# Fitting a nanobody to a bacterial helix-turn-helix protein

A surface that mixes nonpolar and charged side chains poses a chemical problem: a binder must cover the nonpolar groups without stripping water from charges it cannot pair. The site on this target, a bacterial HTH cro/C1-type domain-containing protein, presented such a mixture across helices and loops. Every structure and outcome below was predicted, and none was measured.

Target sequence: MTVSETKPSSRMKVAENVRVLRMAMGVSQEALALKAGFHRTYVSQVEREMVNLTVDNLDKLARALKVDSARLLAIPRKKKEKASP

Starting nanobody: EVQLVESGGGLVQTGGSLRLSCTASGSISSFDFIGWYRQVPGTQYELVAGIFLDESLMYEDSVKGRFTISRDNAKNTLYLQMNSLKPEDTGMYYCAGVRPGSNSPSWGQGTQVTVSS

Structure prediction before any mutation:
């Protein structure tokens, strides 16, 4: 019971938006990481909220996902806040 | 298990219009992301247009100003209005979406769009 559910952090926003878009693109975490020019485990770490992303790395993810970088900070889920492990 | 069924594809002249429909067996408004994809044979899928849960829209650059994505939640239907069609828009068009908690997208079967010169 260590997670605050009052407001999503920027790490949580990026994690959820990257997951949704990566799945929408039909690519694995490793495939996205390689496409964006990262180590093969980077996207996994991003989606697990273990990375303090730089703005430049956010841009690399957004380019690989073909969205504006602001999209990765959008509020990811409104009707369903049930986190799953 | 949400099923997606596309319709509305066909043969059309350059400059013409088509409207694609994708009907969902469940609530179409519950997807974290739902959109239209296309594939030219021998290539990978590309996202053409999509709608996020917050209703913001996304378009591939080559279709901006020509295609309009929309959805009708009461009919559980996603639409793609395609105007000013070009031969390079030819391909198989798929409806697909990502549901909350899902580990894989839901895909339709596809509908063929052929634009003749």
């Amino acid at each position: 019971m260590t997670v605050s559910e009052t407001k999503p952090s920027s790490r949580m926003k990026v994690a959820e938006n990257v997951r949704v878009l990566r799945m929408a693109m039909g690519v694995s975490q490793e495939a996205l990481a390689l496409k964006a020019g990262f180590h093969r485990t980077y996207v996994s770490q991003v989606e697990r909220e273990m990375v303090n992303l730089t703005v430049d790395n956010l841009d690399k993810l957004a380019r690989a996902l073909k969205v504006d970088s602001a999209r990765l900070l959008a509020i990811p889920r409104k009707k369903k806040e049930k986190a799953s492990p | 298990e949400v099923q997606l069924v596309e319709s509305g594809g066909g043969l059309v002249q350059t400059g013409g219009s088509l409207r694609l429909s994708c009907t969902a067996s469940g609530s179409i408004s519950s997807f974290d992301f739902i959109g239209w994809y296309r594939q030219v044979p021998g290539t990978q899928y590309e996202l053409v247009a999509g709608i996020f849960l917050d209703e913001s829209l996304m378009y591939e650059d080559s279709v901006k100003g020509r295609f309009t994505i929309s959805r009708d939640n009461a009919k559980n239907t996603l639409y793609l209005q395609m105007n000013s069609l070009k031969p390079e828009d030819t391909g198989m068009y798929y409806c697909a979406g990502v549901r909350p908690g899902s580990n894989s997208p839901s895909w339709g079967q596809g509908t063929q769009v052929t634009v003749s010169s």

Residues are numbered sequentially along each chain, not by an antibody scheme. At the start, the nanobody's F33, Y37 and V98 covered a helical patch formed by target V20, M23 and A24, while its F52 lay against target L21 and R71. Its D32 and D54 formed salt bridges with target R19 and R71, respectively. Each round mutated the current lead, which was replaced only when predicted binding improved.

## CDR2 and the rim of the site

Round 1 combined F52W and S56E in CDR2, and predicted binding was weaker. F52 had rested on target L21 and R71, and S56 had hydrogen-bonded to that arginine. Glutamate could in principle pair with it, but the variant had no reliable docked structure to show either mutation's effect.

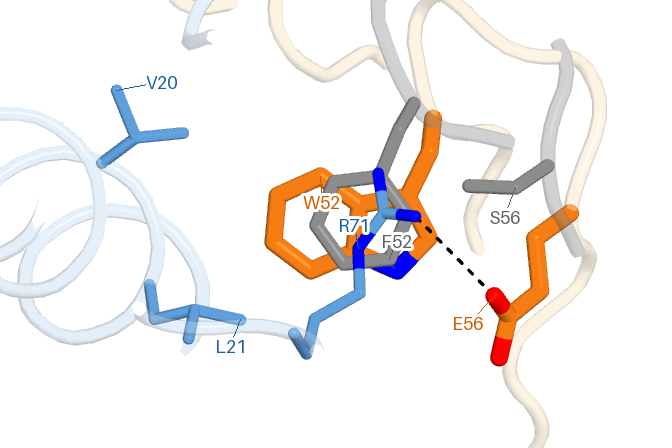
F52W and S56E near target V20, L21 and R71, with old side chains gray, new ones orange and target residues blue. These views use one predicted model apiece and draw its polar contacts as dashes; some don't hold up in repeat predictions, and the text doesn't count them.

In round 2, N103V in CDR3 left predicted binding essentially unchanged. Asparagine and valine both only grazed target M23, probably too lightly for polarity to matter.

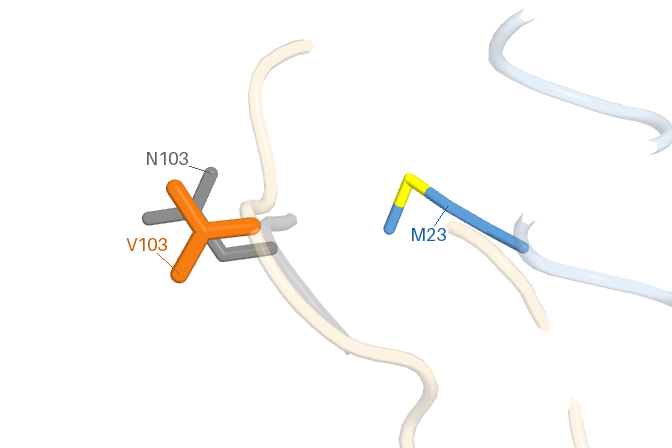
N103V beside target M23.

The round 3 variant, S30N with P100Q, was predicted to bind worse. S30 in CDR1 had made no lasting contact, and P100 in CDR3 had just brushed target R77. Losing proline may have loosened the loop, but the variant could not be placed with confidence.

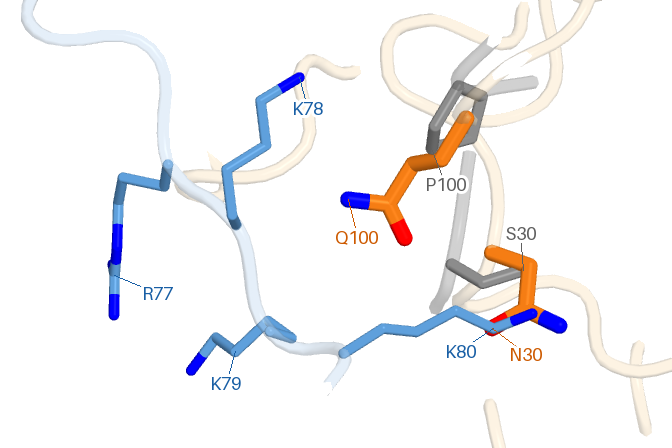
P100Q and S30N with target R77, K78, K79 and K80.

Round 4 introduced F33G, S104Q and P105Q, which weakened predicted binding. F33 had covered target V20 and A24, whereas the other two positions only skimmed target M23. Deleting the ring was a plausible cause, although no dependable model of the complex emerged.

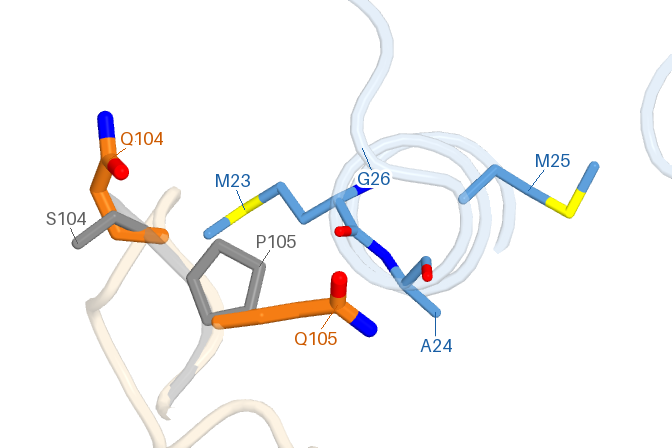
P105Q and S104Q, with the variant overlaid on the earlier design's pose, near target M23, A24, M25 and G26.

With F52I, V98L and G101A, round 5 gave weaker predicted binding. The mutations reshaped two nonpolar contacts, F52 on target L21 and R71 and V98 on target M23 and A24, and replaced a flexible glycine near target R19. The binding geometry was uncertain, leaving the cause unresolved.

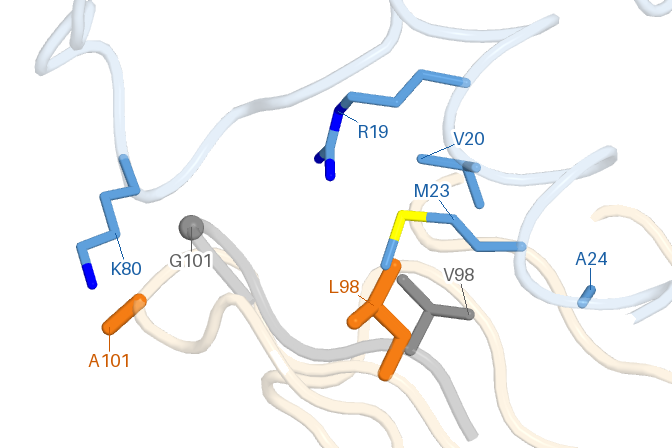
V98L and G101A, with the variant overlaid on the earlier design's pose, near target R19, V20, M23, A24 and K80.

## CDR3 and the target's helical face

Round 6 paired G101E with S102Q, and predicted binding was about the same. The glutamate found no steady partner, despite glycine's earlier proximity to target R19. Position 102 kept its hydrogen bond to R19, understandably, since that bond used the nanobody's backbone. V98 also reached target V20.

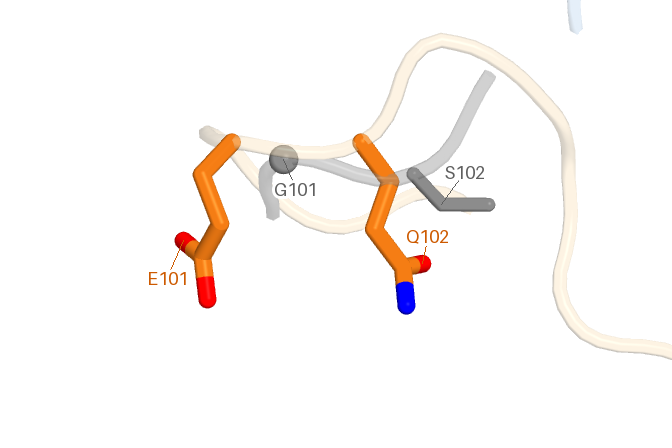
S102Q and G101E, with no target residue close enough to be drawn.

F52L and V98I, in round 7, made little difference to predicted binding. Leucine preserved the contacts with target L21 and R71, and isoleucine added target V20 to M23 and A24. Elsewhere, D32 lost its salt bridge, F33 left target V20, and M58 left target V67. Gains and losses may have cancelled, and the starting design remained the current lead.

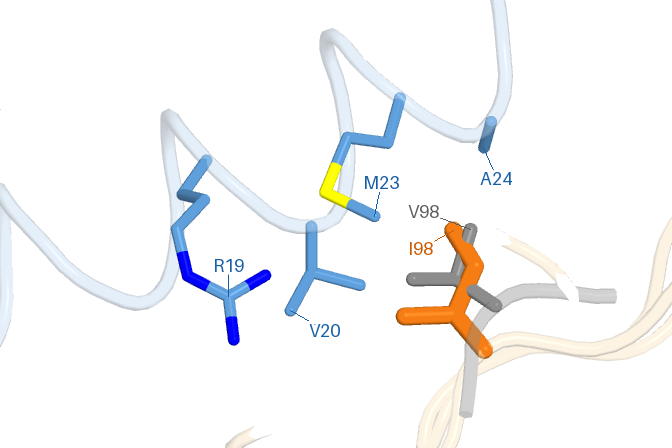
V98I among target R19, V20, M23 and A24.

## The target's C-terminal loop and its neighbors

Round 8 brought L53F, S102T and N103I; the variant was predicted to bind better and became the current lead. Where leucine in CDR2 had touched target R77, phenylalanine also covered target P76, and the backbones of S29 and F31 in CDR1 gained hydrogen bonds to R77. T102 and I103 merely kept their predecessors' contacts. An aromatic ring suits the flat faces of proline and arginine, making L53F the likeliest contributor, though it was not tested alone.

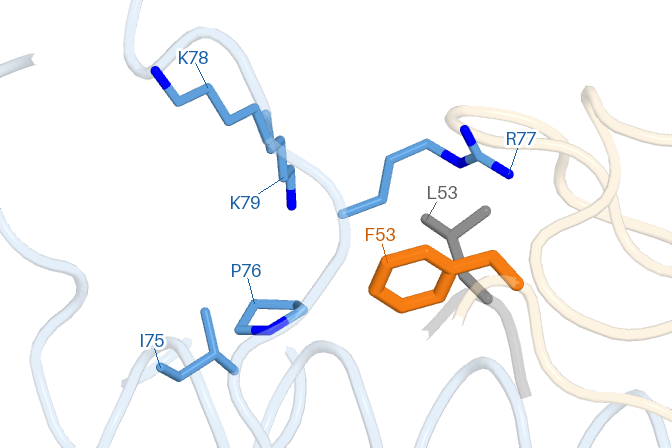
L53F beside target I75, P76, R77, K78 and K79.

Predicted binding under F31T, F52W and V98F, the mutations of round 9, was far weaker. F31 had bonded to target R77 through its backbone, F52 had met target L21 and R71, and V98 had touched target M23. Larger rings at 52 and 98 may have crowded the helix, but no trustworthy arrangement was found to confirm this.

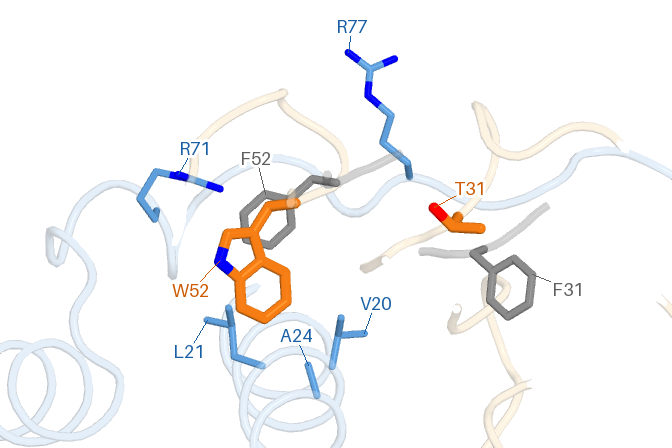
F52W and F31T with target V20, L21, A24, R71 and R77.

In round 10, D32N and V98I strengthened predicted binding, and both were kept. D32 in CDR1 had formed salt bridges with target R19 and R77 but also sat near the like charge of target E16. Neutral asparagine hydrogen-bonded to E16 and to the backbone of R77, while lying against target V20 and R77. I98 spanned target V20, M23 and A24. The backbone of R99 gained a bond to R19 and P100 settled against R77, although F31 lost its bond. Because V98I had accompanied no gain in round 7, relief of charge repulsion was an attractive explanation, but an unproven one.

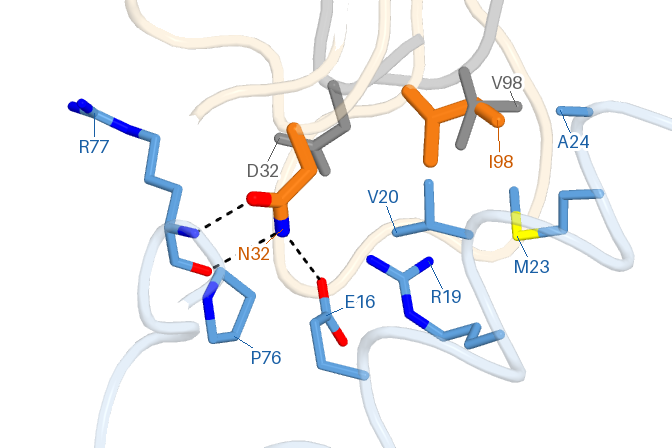
D32N and V98I with target E16, R19, V20, M23, A24, P76 and R77.

Round 11 added S56F and P105R, giving a variant that was predicted to bind better and took over as the current lead. F56 traded serine's hydrogen bond to target R71 for packing against R71 and target V67. R105 replaced proline's packing on target M23 with a hydrogen bond to its backbone, near the helix end where exposed carbonyls welcome a positive donor. M58 reached target L21, while F33 left target V20 and R99 lost its bond. Either mutation could have supplied the gain.

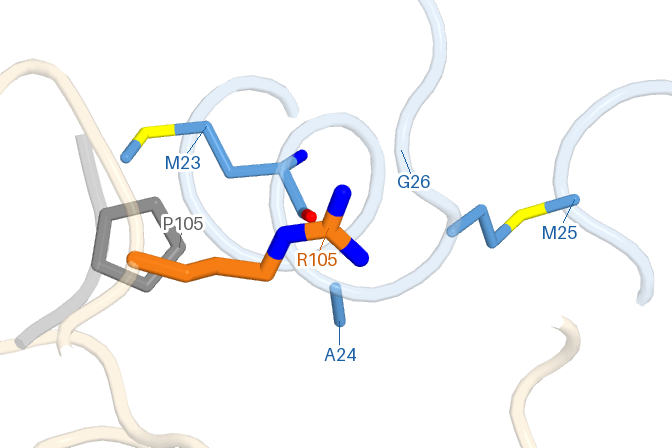
P105R near target M23, A24, M25 and G26.

## CDR1 and CDR2 around target V20 and L21

The round 12 pair, N32W and F53E, was predicted to bind much worse. Tryptophan still touched target V20 and R77 but made no hydrogen bond to target E16. Glutamate gave up target P76 and formed no salt bridge with R77. S29, F52 and I98 also lost contacts, suggesting that excess bulk at 32, the missing ring at 53, or both had disturbed the wider fit.

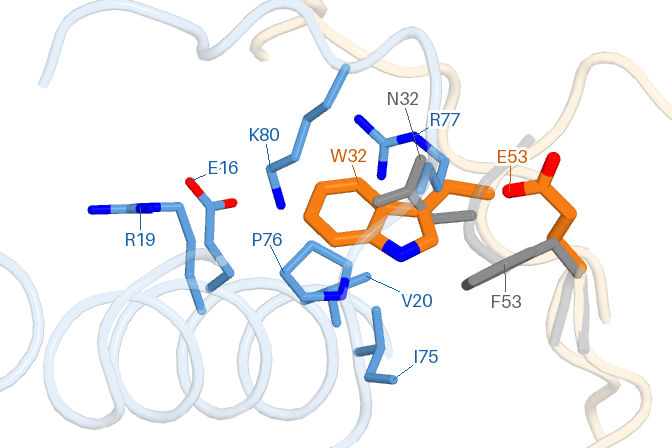
N32W and F53E with target E16, R19, V20, I75, P76, R77 and K80.

Round 13 made F52L and F56I, and predicted binding fell sharply. Of target V20, L21 and R71, position 52 retained only L21, and position 56 kept R71 but lost target V67. N32 and P100 also lost packing on the target's loop. F52L had been tolerated in round 7, so the damage probably came from F56I or from shrinking both neighbors together.

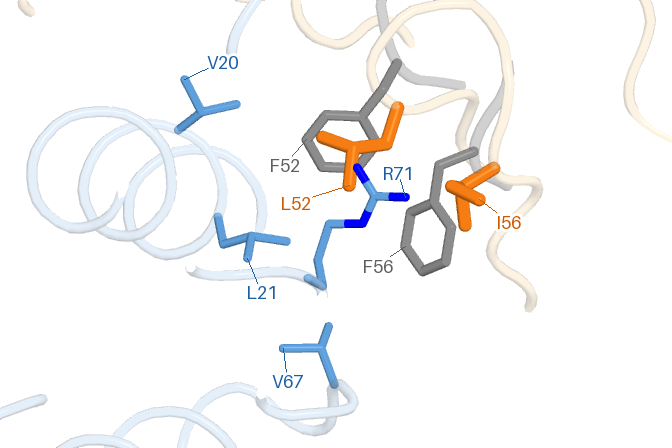
F52L and F56I near target V20, L21, V67 and R71.

Round 14 tested N32L alone; predicted binding was stronger, and leucine entered the current lead. It gave up the hydrogen bond to target E16 but stayed against target V20 and R77. M58 regained target V67, while F52 left target R71 and P100 left the target's loop. Position 32 apparently profited more from a medium-sized nonpolar group, which is cheaper to remove from water, than from a polar bond.

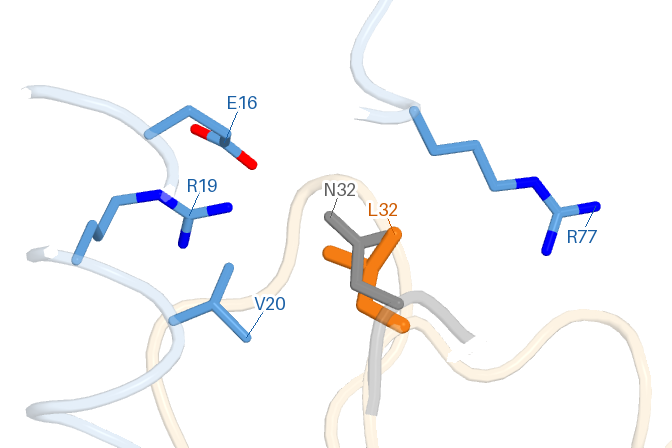
N32L among target E16, R19, V20 and R77.

F52Y and S104H followed in round 15, with much weaker predicted binding. Tyrosine hydrogen-bonded to target N17 and touched target V20 and R71, but no longer covered target L21, and M58 lost target V67. Histidine, like serine, only grazed target M23. The hydroxyl may have drawn the ring off its nonpolar seat, although the two mutations were not separated.

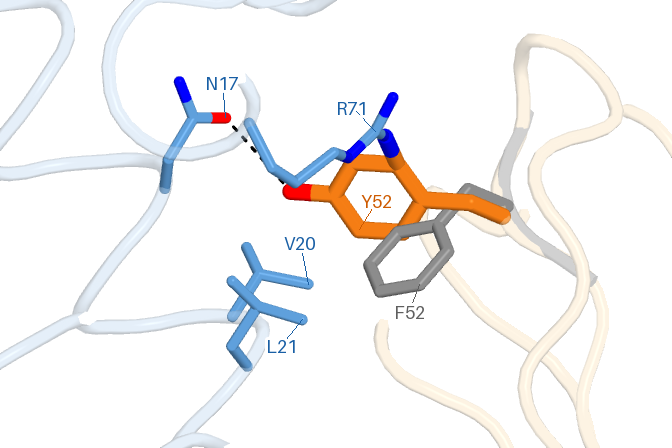
F52Y with target N17, V20, L21 and R71.

## CDR3 beside target M23

The I103F variant of round 16 was predicted to bind worse. Phenylalanine pressed on target M23, which isoleucine had hardly reached, but T102 lost its backbone hydrogen bond to target R19. Accommodating the ring probably shifted the loop.

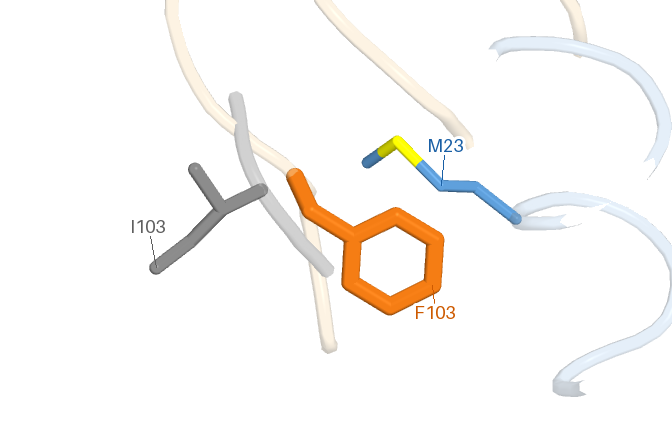
I103F beside target M23.

Round 17 combined T102V, S104F and R105G, and predicted binding weakened. F104 made fuller contact with target M23 than serine had. However, V102 lacked the backbone bond to target R19, and glycine could not replace arginine's bonds to the backbone of target M23 and A24. Extra packing again seemed poor compensation for lost hydrogen bonds.

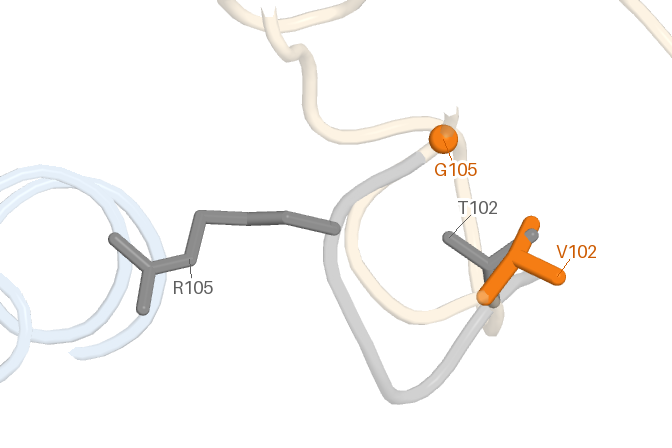
R105G and T102V, with the old binder overlaid on the new pose and no target residue close enough to be drawn.

## The interface as a whole

The best design was the one from round 14, carrying D32L, L53F, S56F, V98I, S102T, N103I and P105R. Its interface was modelled confidently, and it was predicted to bind far better than the starting nanobody.

Final nanobody: EVQLVESGGGLVQTGGSLRLSCTASGSISSFLFIGWYRQVPGTQYELVAGIFFDEFLMYEDSVKGRFTISRDNAKNTLYLQMNSLKPEDTGMYYCAGIRPGTISRSWGQGTQVTVSS

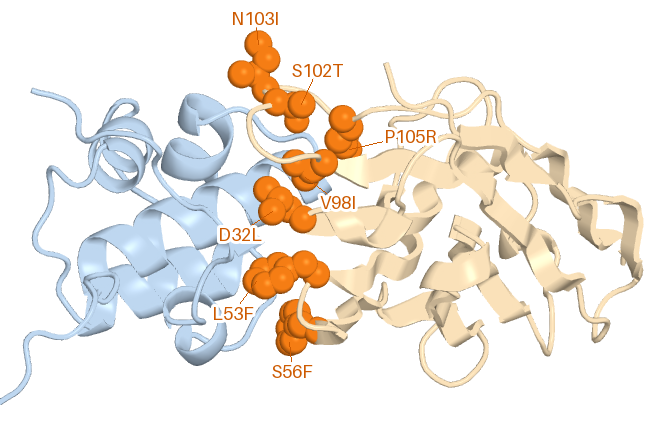
The whole final complex, with the target pale blue, the binder pale orange and side chains that differ from the start as orange spheres.

The predictions favored a closely fitted nonpolar cover for target V20, L21, M23 and A24: leucine at nanobody position 32, phenylalanine at 33 and 52, and isoleucine at 98. Phenylalanines at 53 and 56 extended that cover to target P76 and V67 and lay against target R77 and R71. Of these choices, only leucine at 32 was tested in isolation.

Polar anchors completed the favored interface. Nanobody D54 paired with target R71, the backbones of S29 and T102 bonded to target R77 and R19, and Y37 and R105 bonded to the target's backbone at the helix end.

The predictions argued against an acid at 32 beside target E16, and against adding acids simply because arginines were near. They also disfavored variants with tryptophan at 32, larger or more polar rings at 52, or no ring at 33, 53 or 56, although each carried other mutations too. Extra bulk against target M23 was best avoided when it came at the cost of CDR3's hydrogen bonds.